# Designing a minibinder for a HigA2-like protein

The target is a HigA2-like helix-turn-helix domain-containing protein from Cyanophyceae.

Target sequence: MTMTQGGDNVFEDLGFGAEEAADLKARADLMIKLRRYILNQGLTTEQAAALLGETQRQINNLMNGEIDLFSVEKLINMLVKTRM

Starting binder: DEEEDDLFFLINIILRAVPRKLERKKKKPPRAEFVRGPGNLIELRVYRDGELIILRIEIEDGDFEVFEESSTPDYEVFSSFQDLIAFLKDFLQ

Predicted starting complex, target first:
Amino acid sequence: MTMTQGGDNVFEDLGFGAEEAADLKARADLMIKLRRYILNQGLTTEQAAALLGETQRQINNLMNGEIDLFSVEKLINMLVKTRM
Amino acid sequence: DEEEDDLFFLINIILRAVPRKLERKKKKPPRAEFVRGPGNLIELRVYRDGELIILRIEIEDGDFEVFEESSTPDYEVFSSFQDLIAFLKDFLQ
């Protein structure tokens, strides 16, 4: 199987180094999943904050795509709480 | 639909990450901000070399329409996400 040029990682395509691009892609993928969950459950910012163990400010940051404010570890912990 | 909304969000994330890459490379990084417009419109405003450059990105029927107001009022249309990303890479260098 041949991988296409342009890669499976948009951040590599934009010129980030491989390690940083992998980290950014992981964050982006998790943020997309979390945002989709919040929208599909119809959660208010307050409800999402309580469920995910975060402040309302951090939920707003998530919904605004503030990728630099989240680590992969934090995002995984939030996602785990959607499955409890 | 949800796929388009998720793609729009991904574009927003990408545009927030790219200025920070530029900040790491330069002593005086450009300032950038995002403004959500109606529908699937995103404005990226970049302050560069004392000049405000505005890009407008819109998704329409699977195409990415990009308007740059710096020197030419015409817009560019990209038929794939990959082509849009290549454009953004060049623009932000």

All structures and outcomes here are computed rather than measured, so read each binding effect as a prediction.

## Side chains of the binder's two helices

Problem: Is the Phe9Leu+Arg20Lys variant a better binder than the starting design, our initial reference?

Solution: No, it is predicted to be poorer. In helix 1, binder Phe9 lies against target Met31, Ile32, Arg35, Met63 and Gly65, whereas leucine reaches only Ile32 and Arg35. Binder Lys20 preserves the salt bridge to target Asp68, so losing the ring is the likelier cause.

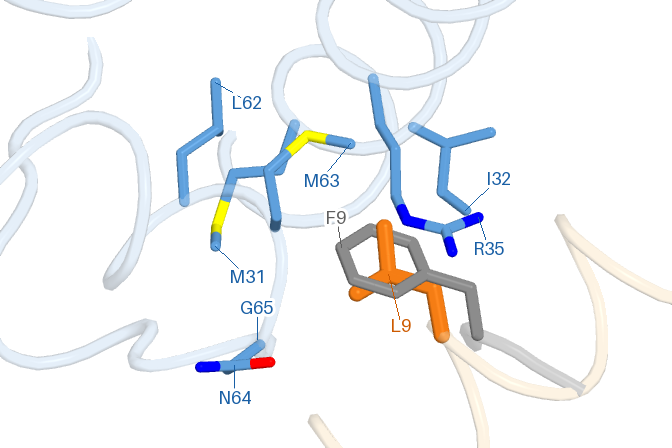
Phe9Leu near target Met31, Ile32, Arg35 and Met63, with the old side chain gray, the new orange and target residues blue. In every panel, a dashed line is a polar contact in that particular model; only those that persist from model to model count as bonds in the text.

Problem: Does Arg24Ala+Lys89Glu hurt or help binding?

Solution: Neither, in the prediction. Binder position 24 gives up its salt bridge to target Glu20, and position 89, in helix 2, leaves target Leu14. Both contacts appear dispensable here.

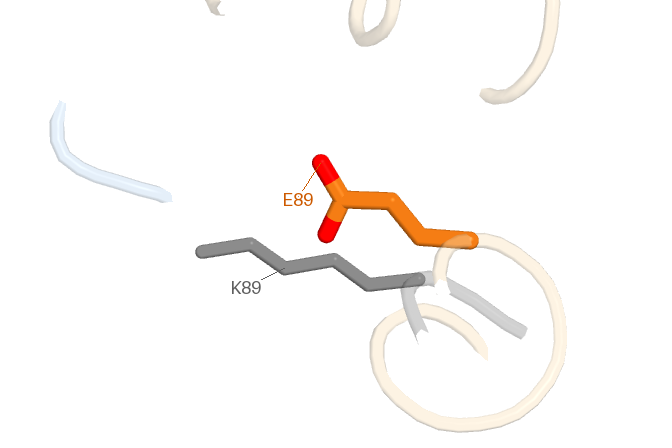
Lys89Glu, with the old binder overlaid on the new pose and no target residue near enough to draw.

Problem: Quick check on Phe9Leu+Leu10Ala: gain, loss or wash?

Solution: A large predicted loss. In the reference, both binder residues touch target Ile32. Shrinking them plausibly removes hydrophobic packing, but the variant cannot be placed reliably on the target, so its contacts are unknown.

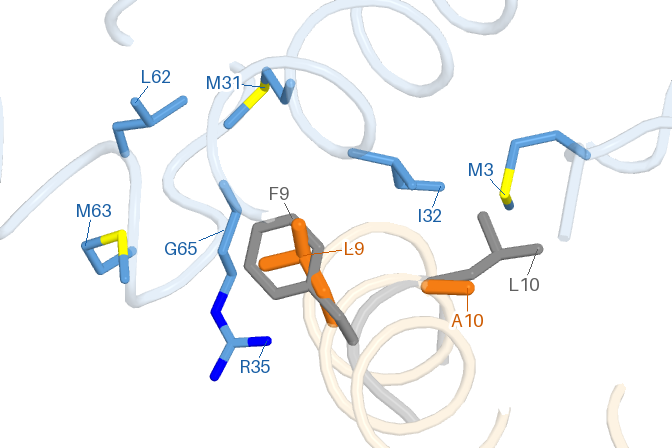
Phe9Leu+Leu10Ala near target Met31, Ile32, Arg35 and Met63.

Problem: How does Asp5Glu+Ile85Met affect binding?

Solution: Predicted binding is reduced. Binder Asp5 originally pairs with target Arg35 and Arg36, while binder Ile85 rests on target Val10 and Leu14. Both replacements are longer, but the modelled complex is too uncertain to show what they do.

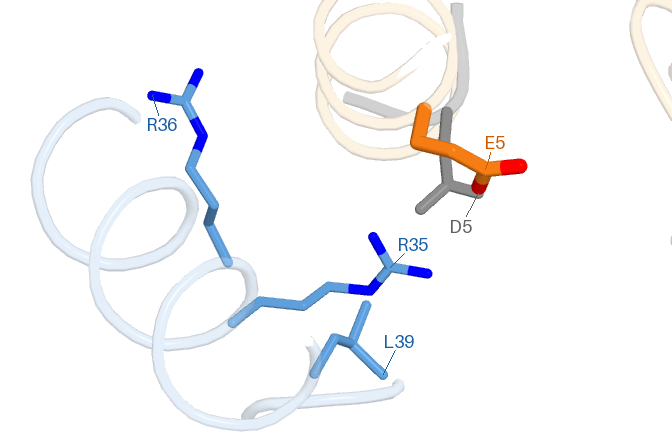
Asp5Glu beside target Arg35, Arg36 and Leu39.

Problem: Does Asn12Ile+Lys21Ile make a better binder than the reference?

Solution: Yes, it is predicted to bind better and becomes the reference. Binder position 12 loses its hydrogen bond to the backbone of target Asn64, and position 21 shifts from target Gly15 and Phe16 to Leu14 and Phe16. That nonpolar patch may suit isoleucine better than charged lysine, though neither mutation is tested alone.

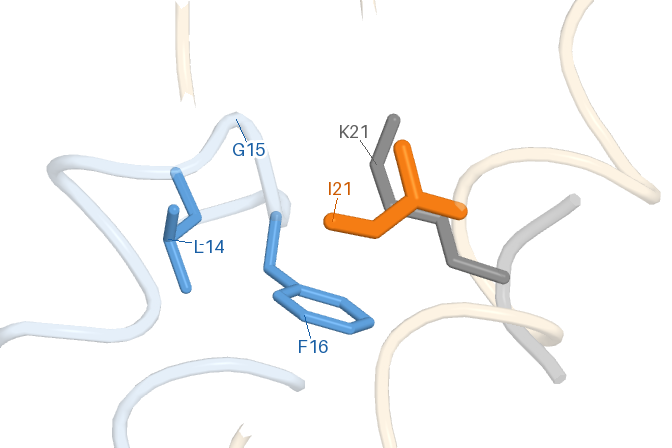
Lys21Ile beside target Leu14, Gly15 and Phe16.

Problem: Say whether Ile85Val+Leu92Tyr hurts or helps binding.

Solution: Neither, as modelled. Binder Val85 still meets target Val10 and Leu14, so a smaller branched side chain seems sufficient. Binder Leu92 only grazes target Leu14, and tyrosine there finds no lasting partner.

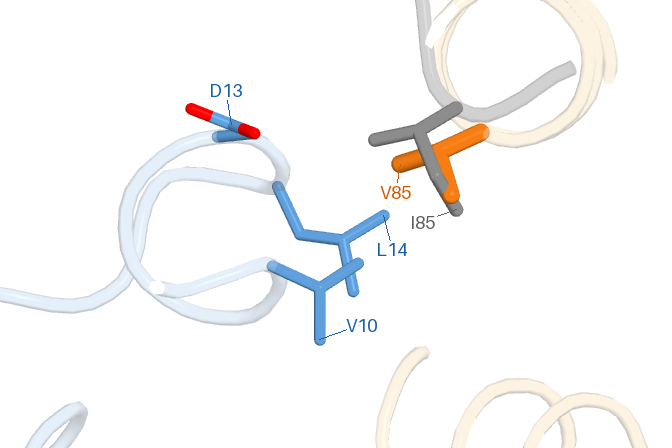
Ile85Val beside target Val10, Asp13 and Leu14.

## Charged patches and the interface rim

Problem: Is Asp5Glu+Arg16Glu a gain, a loss or a wash?

Solution: A predicted wash. Binder position 5 loses its salt bridges to target Arg35 and Arg36. Position 16 loses its hydrogen bond to the target's Asn64 backbone and now puts a negative charge beside its former salt-bridge partner, target Glu66. These contacts do not explain the unchanged outcome.

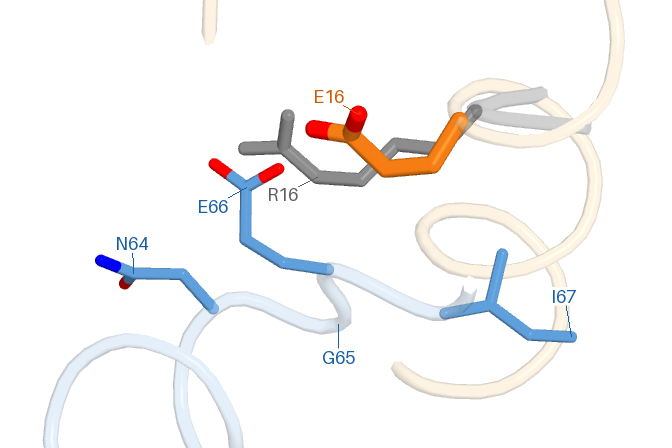
Arg16Glu beside target Asn64, Gly65 and Glu66.

Problem: Summarise what Glu2His+Asp6Leu does to binding.

Solution: Predicted binding is essentially unaltered. Binder position 2 leaves target Arg36 to touch Leu39 and hydrogen-bond with Asn40. Binder position 6 trades contact with target Ile32 and a salt bridge to Arg36 for packing against Met1, Arg35 and Arg36. These exchanges may cancel.

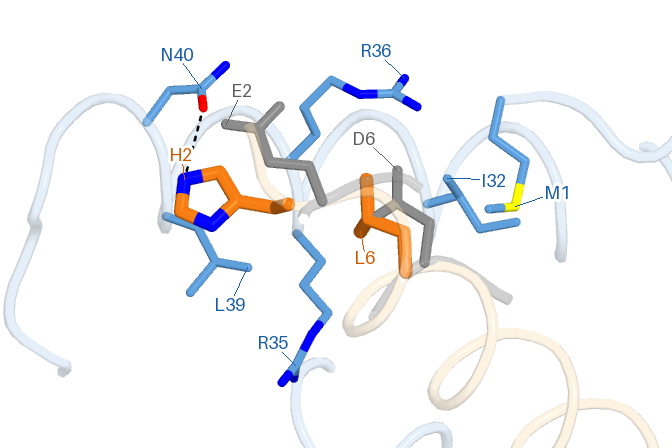
Glu2His+Asp6Leu near target Met1, Arg36, Leu39 and Asn40.

Problem: Is the Leu88Tyr+Leu92Phe variant better than the reference?

Solution: No, it is expected to bind more poorly. Both helix 2 leucines brush target Leu14, whereas binder Tyr88 has no stable contact and Phe92 just reaches target Asp13. The salt bridge from binder Arg24 to target Glu20 also disappears, though it seemed dispensable earlier. The contacts leave the cause unclear.

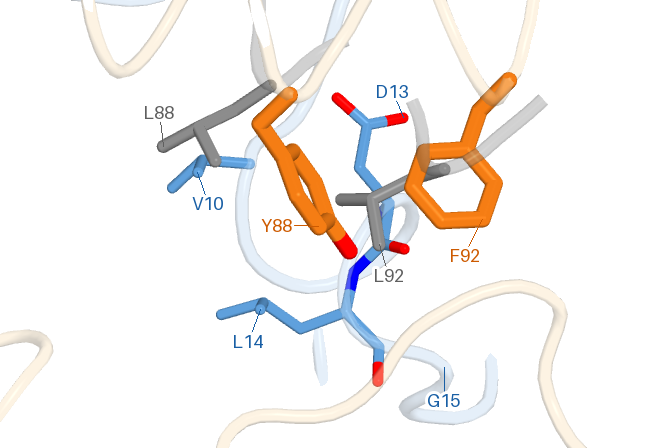
Leu88Tyr+Leu92Phe near target Asp13 and Leu14, with the old binder overlaid on the new pose.

Problem: Does Arg20Ile+Arg36Val hurt or help?

Solution: It helps predicted binding greatly, and this variant becomes the reference. Binder Arg20 forms salt bridges with target Glu20 and Asp68 but sits near the positive target Arg27. Isoleucine keeps the contact with target Phe16 without that repulsion, which may explain the gain. Binder position 36, in strand 1, has no steady target contact before or after, but could contribute indirectly.

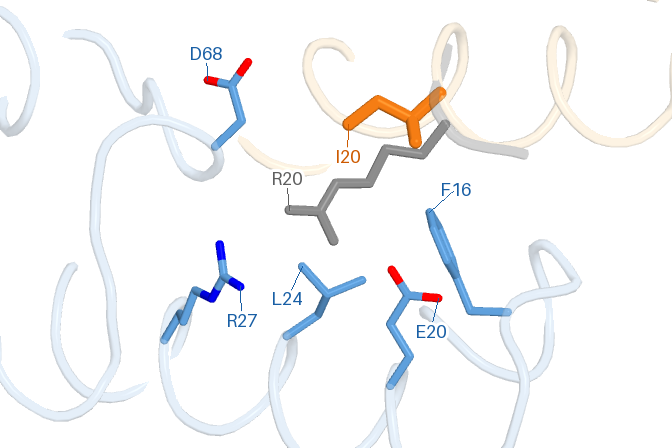
Arg20Ile among target Phe16, Glu20, Arg27 and Asp68.

Problem: Quick check on Val66Ala+Phe81Tyr: gain, loss or wash?

Solution: A large computed loss. In helix 2, binder Phe81 sits against target Val10, which the more polar tyrosine hardly reaches. Binder Ile14 and Lys89 also lose contact with target Leu14. Binder position 66, in strand 4, holds no target contact either way, so alanine might instead weaken the binder's fold.

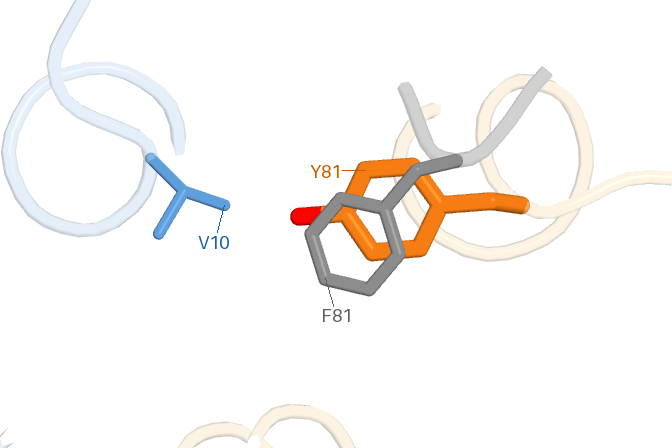
Phe81Tyr beside target Val10.

## The face of helix 1 and its neighbours

Problem: What is the consequence of Arg16Asn+Ile21Ala for binding?

Solution: Predicted binding is enhanced, making this the reference. Binder Asn16 gives up the salt bridge to target Glu66, keeps the hydrogen bond to the Asn64 backbone and adds one to the Gly65 backbone. A short amide may fit this target loop well. Binder position 21 goes from touching target Gly15 and Phe16 to Leu14 and Phe16, and may share the credit.

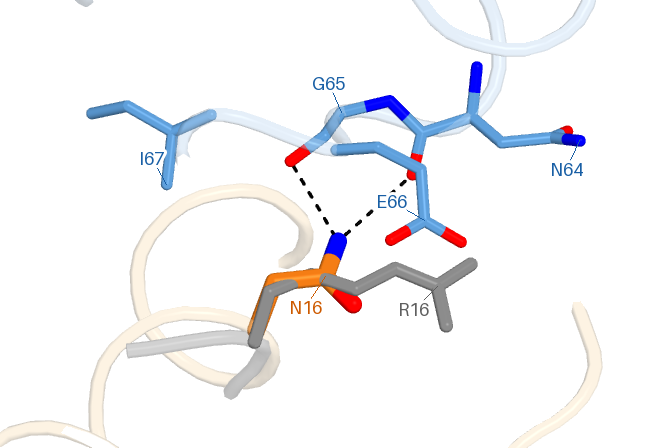
Arg16Asn beside target Asn64, Gly65 and Glu66.

Problem: Does Leu10Phe+Ile85Met bind better than the reference?

Solution: No, its predicted binding is far poorer. Binder Leu10 touches target Met3 and Ile32, while phenylalanine meets Val10, Phe11, Ala28 and Ile32. Binder Met85 stays on target Val10, but binder Ile14 and Lys89 lose target Leu14. The new side chains may unsettle neighbouring packing despite the ring's wider reach.

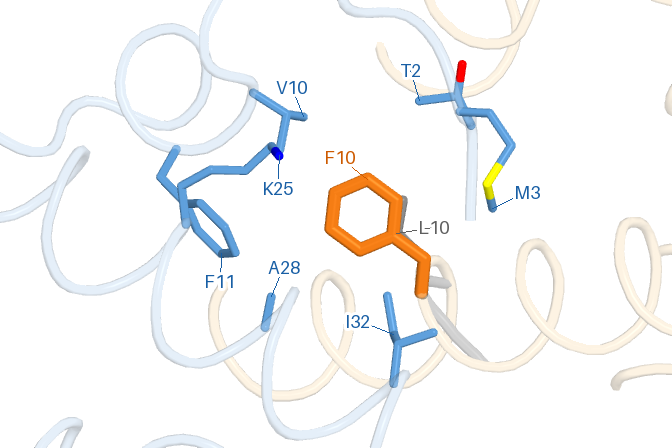
Leu10Phe among target Met3, Val10, Phe11, Ala28 and Ile32.

Problem: Say whether Phe9His+Leu10Tyr hurts or helps.

Solution: It hurts predicted binding. Binder His9 hydrogen-bonds to the backbone of target Leu62 and Met63 but loses the packing against Met31, Met63 and Gly65. Binder Tyr10 keeps target Ile32, exchanges Met3 for Ala28 and hydrogen-bonds to Asp29. The polar bonds apparently fail to repay the lost packing.

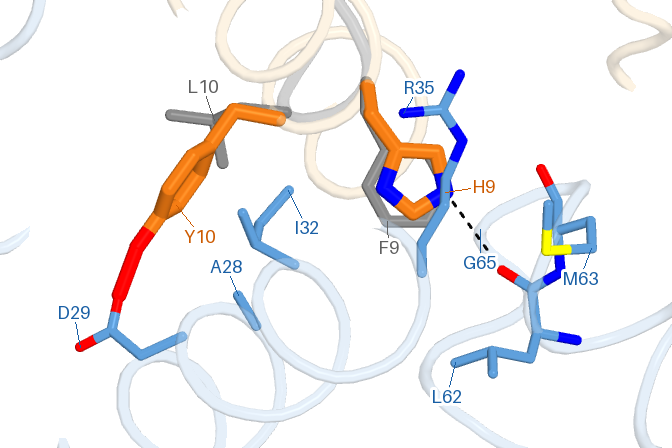
Phe9His+Leu10Tyr near target Asp29, Ile32, Leu62 and Met63.

Problem: On the current reference, is Asp5Glu+Ile85Met a gain, a loss or a wash?

Solution: A predicted loss. Binder Glu5 keeps the salt bridge to target Arg35 but not Arg36. Binder Met85 retains target Val10, while nearby binder Lys89 leaves target Leu14. Methionine is the likelier cause, since every variant carrying it fares worse and Asp5Glu also appears in a neutral pair, but it is never isolated.

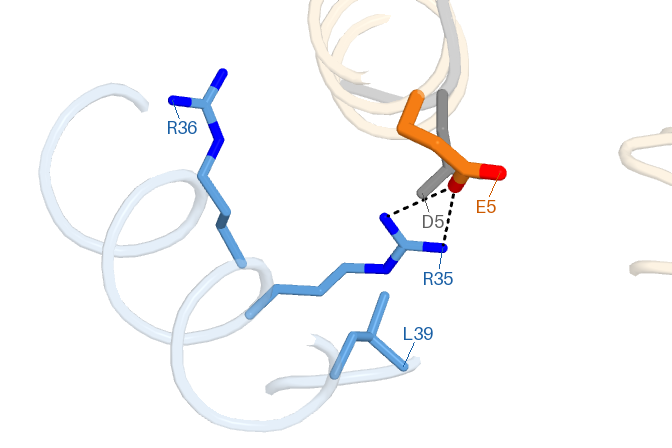
Asp5Glu beside target Arg35, Arg36 and Leu39.

Problem: Summarise the effect of Leu7Tyr+Phe9Tyr on binding.

Solution: Modelled binding is about the same, so the reference stands. Binder Tyr7 touches target Met1 as leucine does. Binder Tyr9 retains all of phenylalanine's partners and adds a hydrogen bond to the backbone of target Leu62, suggesting that the ring's packing matters more than the extra bond.

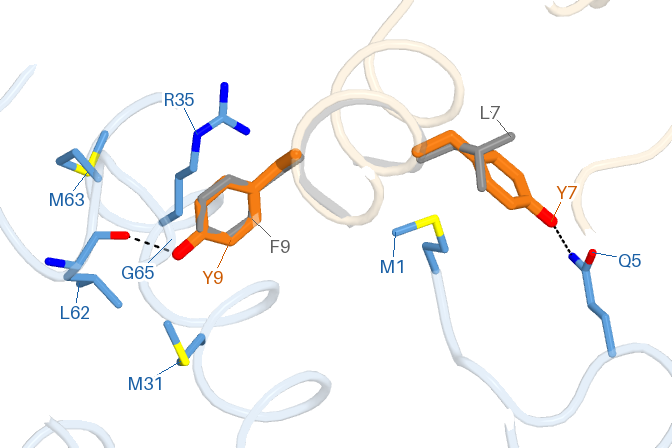
Leu7Tyr+Phe9Tyr near target Met1, Met31, Arg35 and Leu62.

## The whole interface

The best design carries Asn12Ile+Arg16Asn+Arg20Ile+Lys21Ala+Arg36Val. It is predicted to bind far better than the start, with a confidently modelled interface.

Final binder: DEEEDDLFFLIIIILNAVPIALERKKKKPPRAEFVVGPGNLIELRVYRDGELIILRIEIEDGDFEVFEESSTPDYEVFSSFQDLIAFLKDFLQ

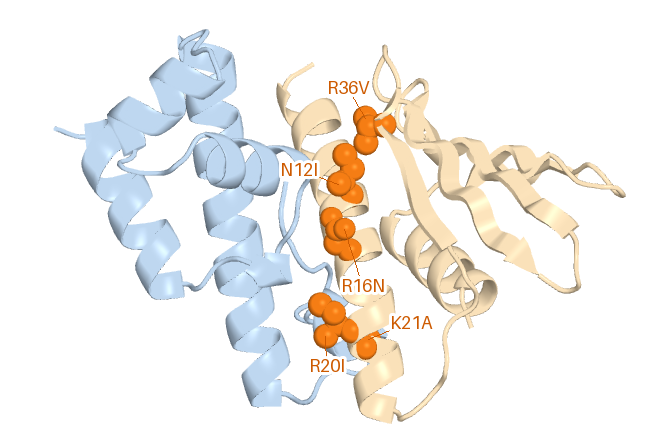
The final complex, with the target pale blue, the binder pale orange and side chains that differ from the start as orange spheres.

Because mutations come in pairs, preferences at single positions are inferences. The predictions favor a hydrophobic face on binder helix 1: phenylalanine or tyrosine at 9 against target Met31, Ile32 and Met63, and leucine at 10, with Ile13, Ile14 and Ala17 continuing the surface. They also favor binder Asn16 for the backbone of the target's Asn64–Gly65 loop, and nonpolar residues at binder 20 and 21 around target Phe16.

On binder helix 2, they favor keeping Phe81 and having isoleucine or valine at 85, near target Val10. Binder Asp5 and Asp6 complement the target's Arg35–Arg36 patch, although individual salt bridges often appear expendable. The changes to avoid, on these predictions, are leucine or histidine at binder 9, alanine or aromatic rings at 10, methionine at 85, aromatic rings at both 88 and 92, and Val66Ala+Phe81Tyr.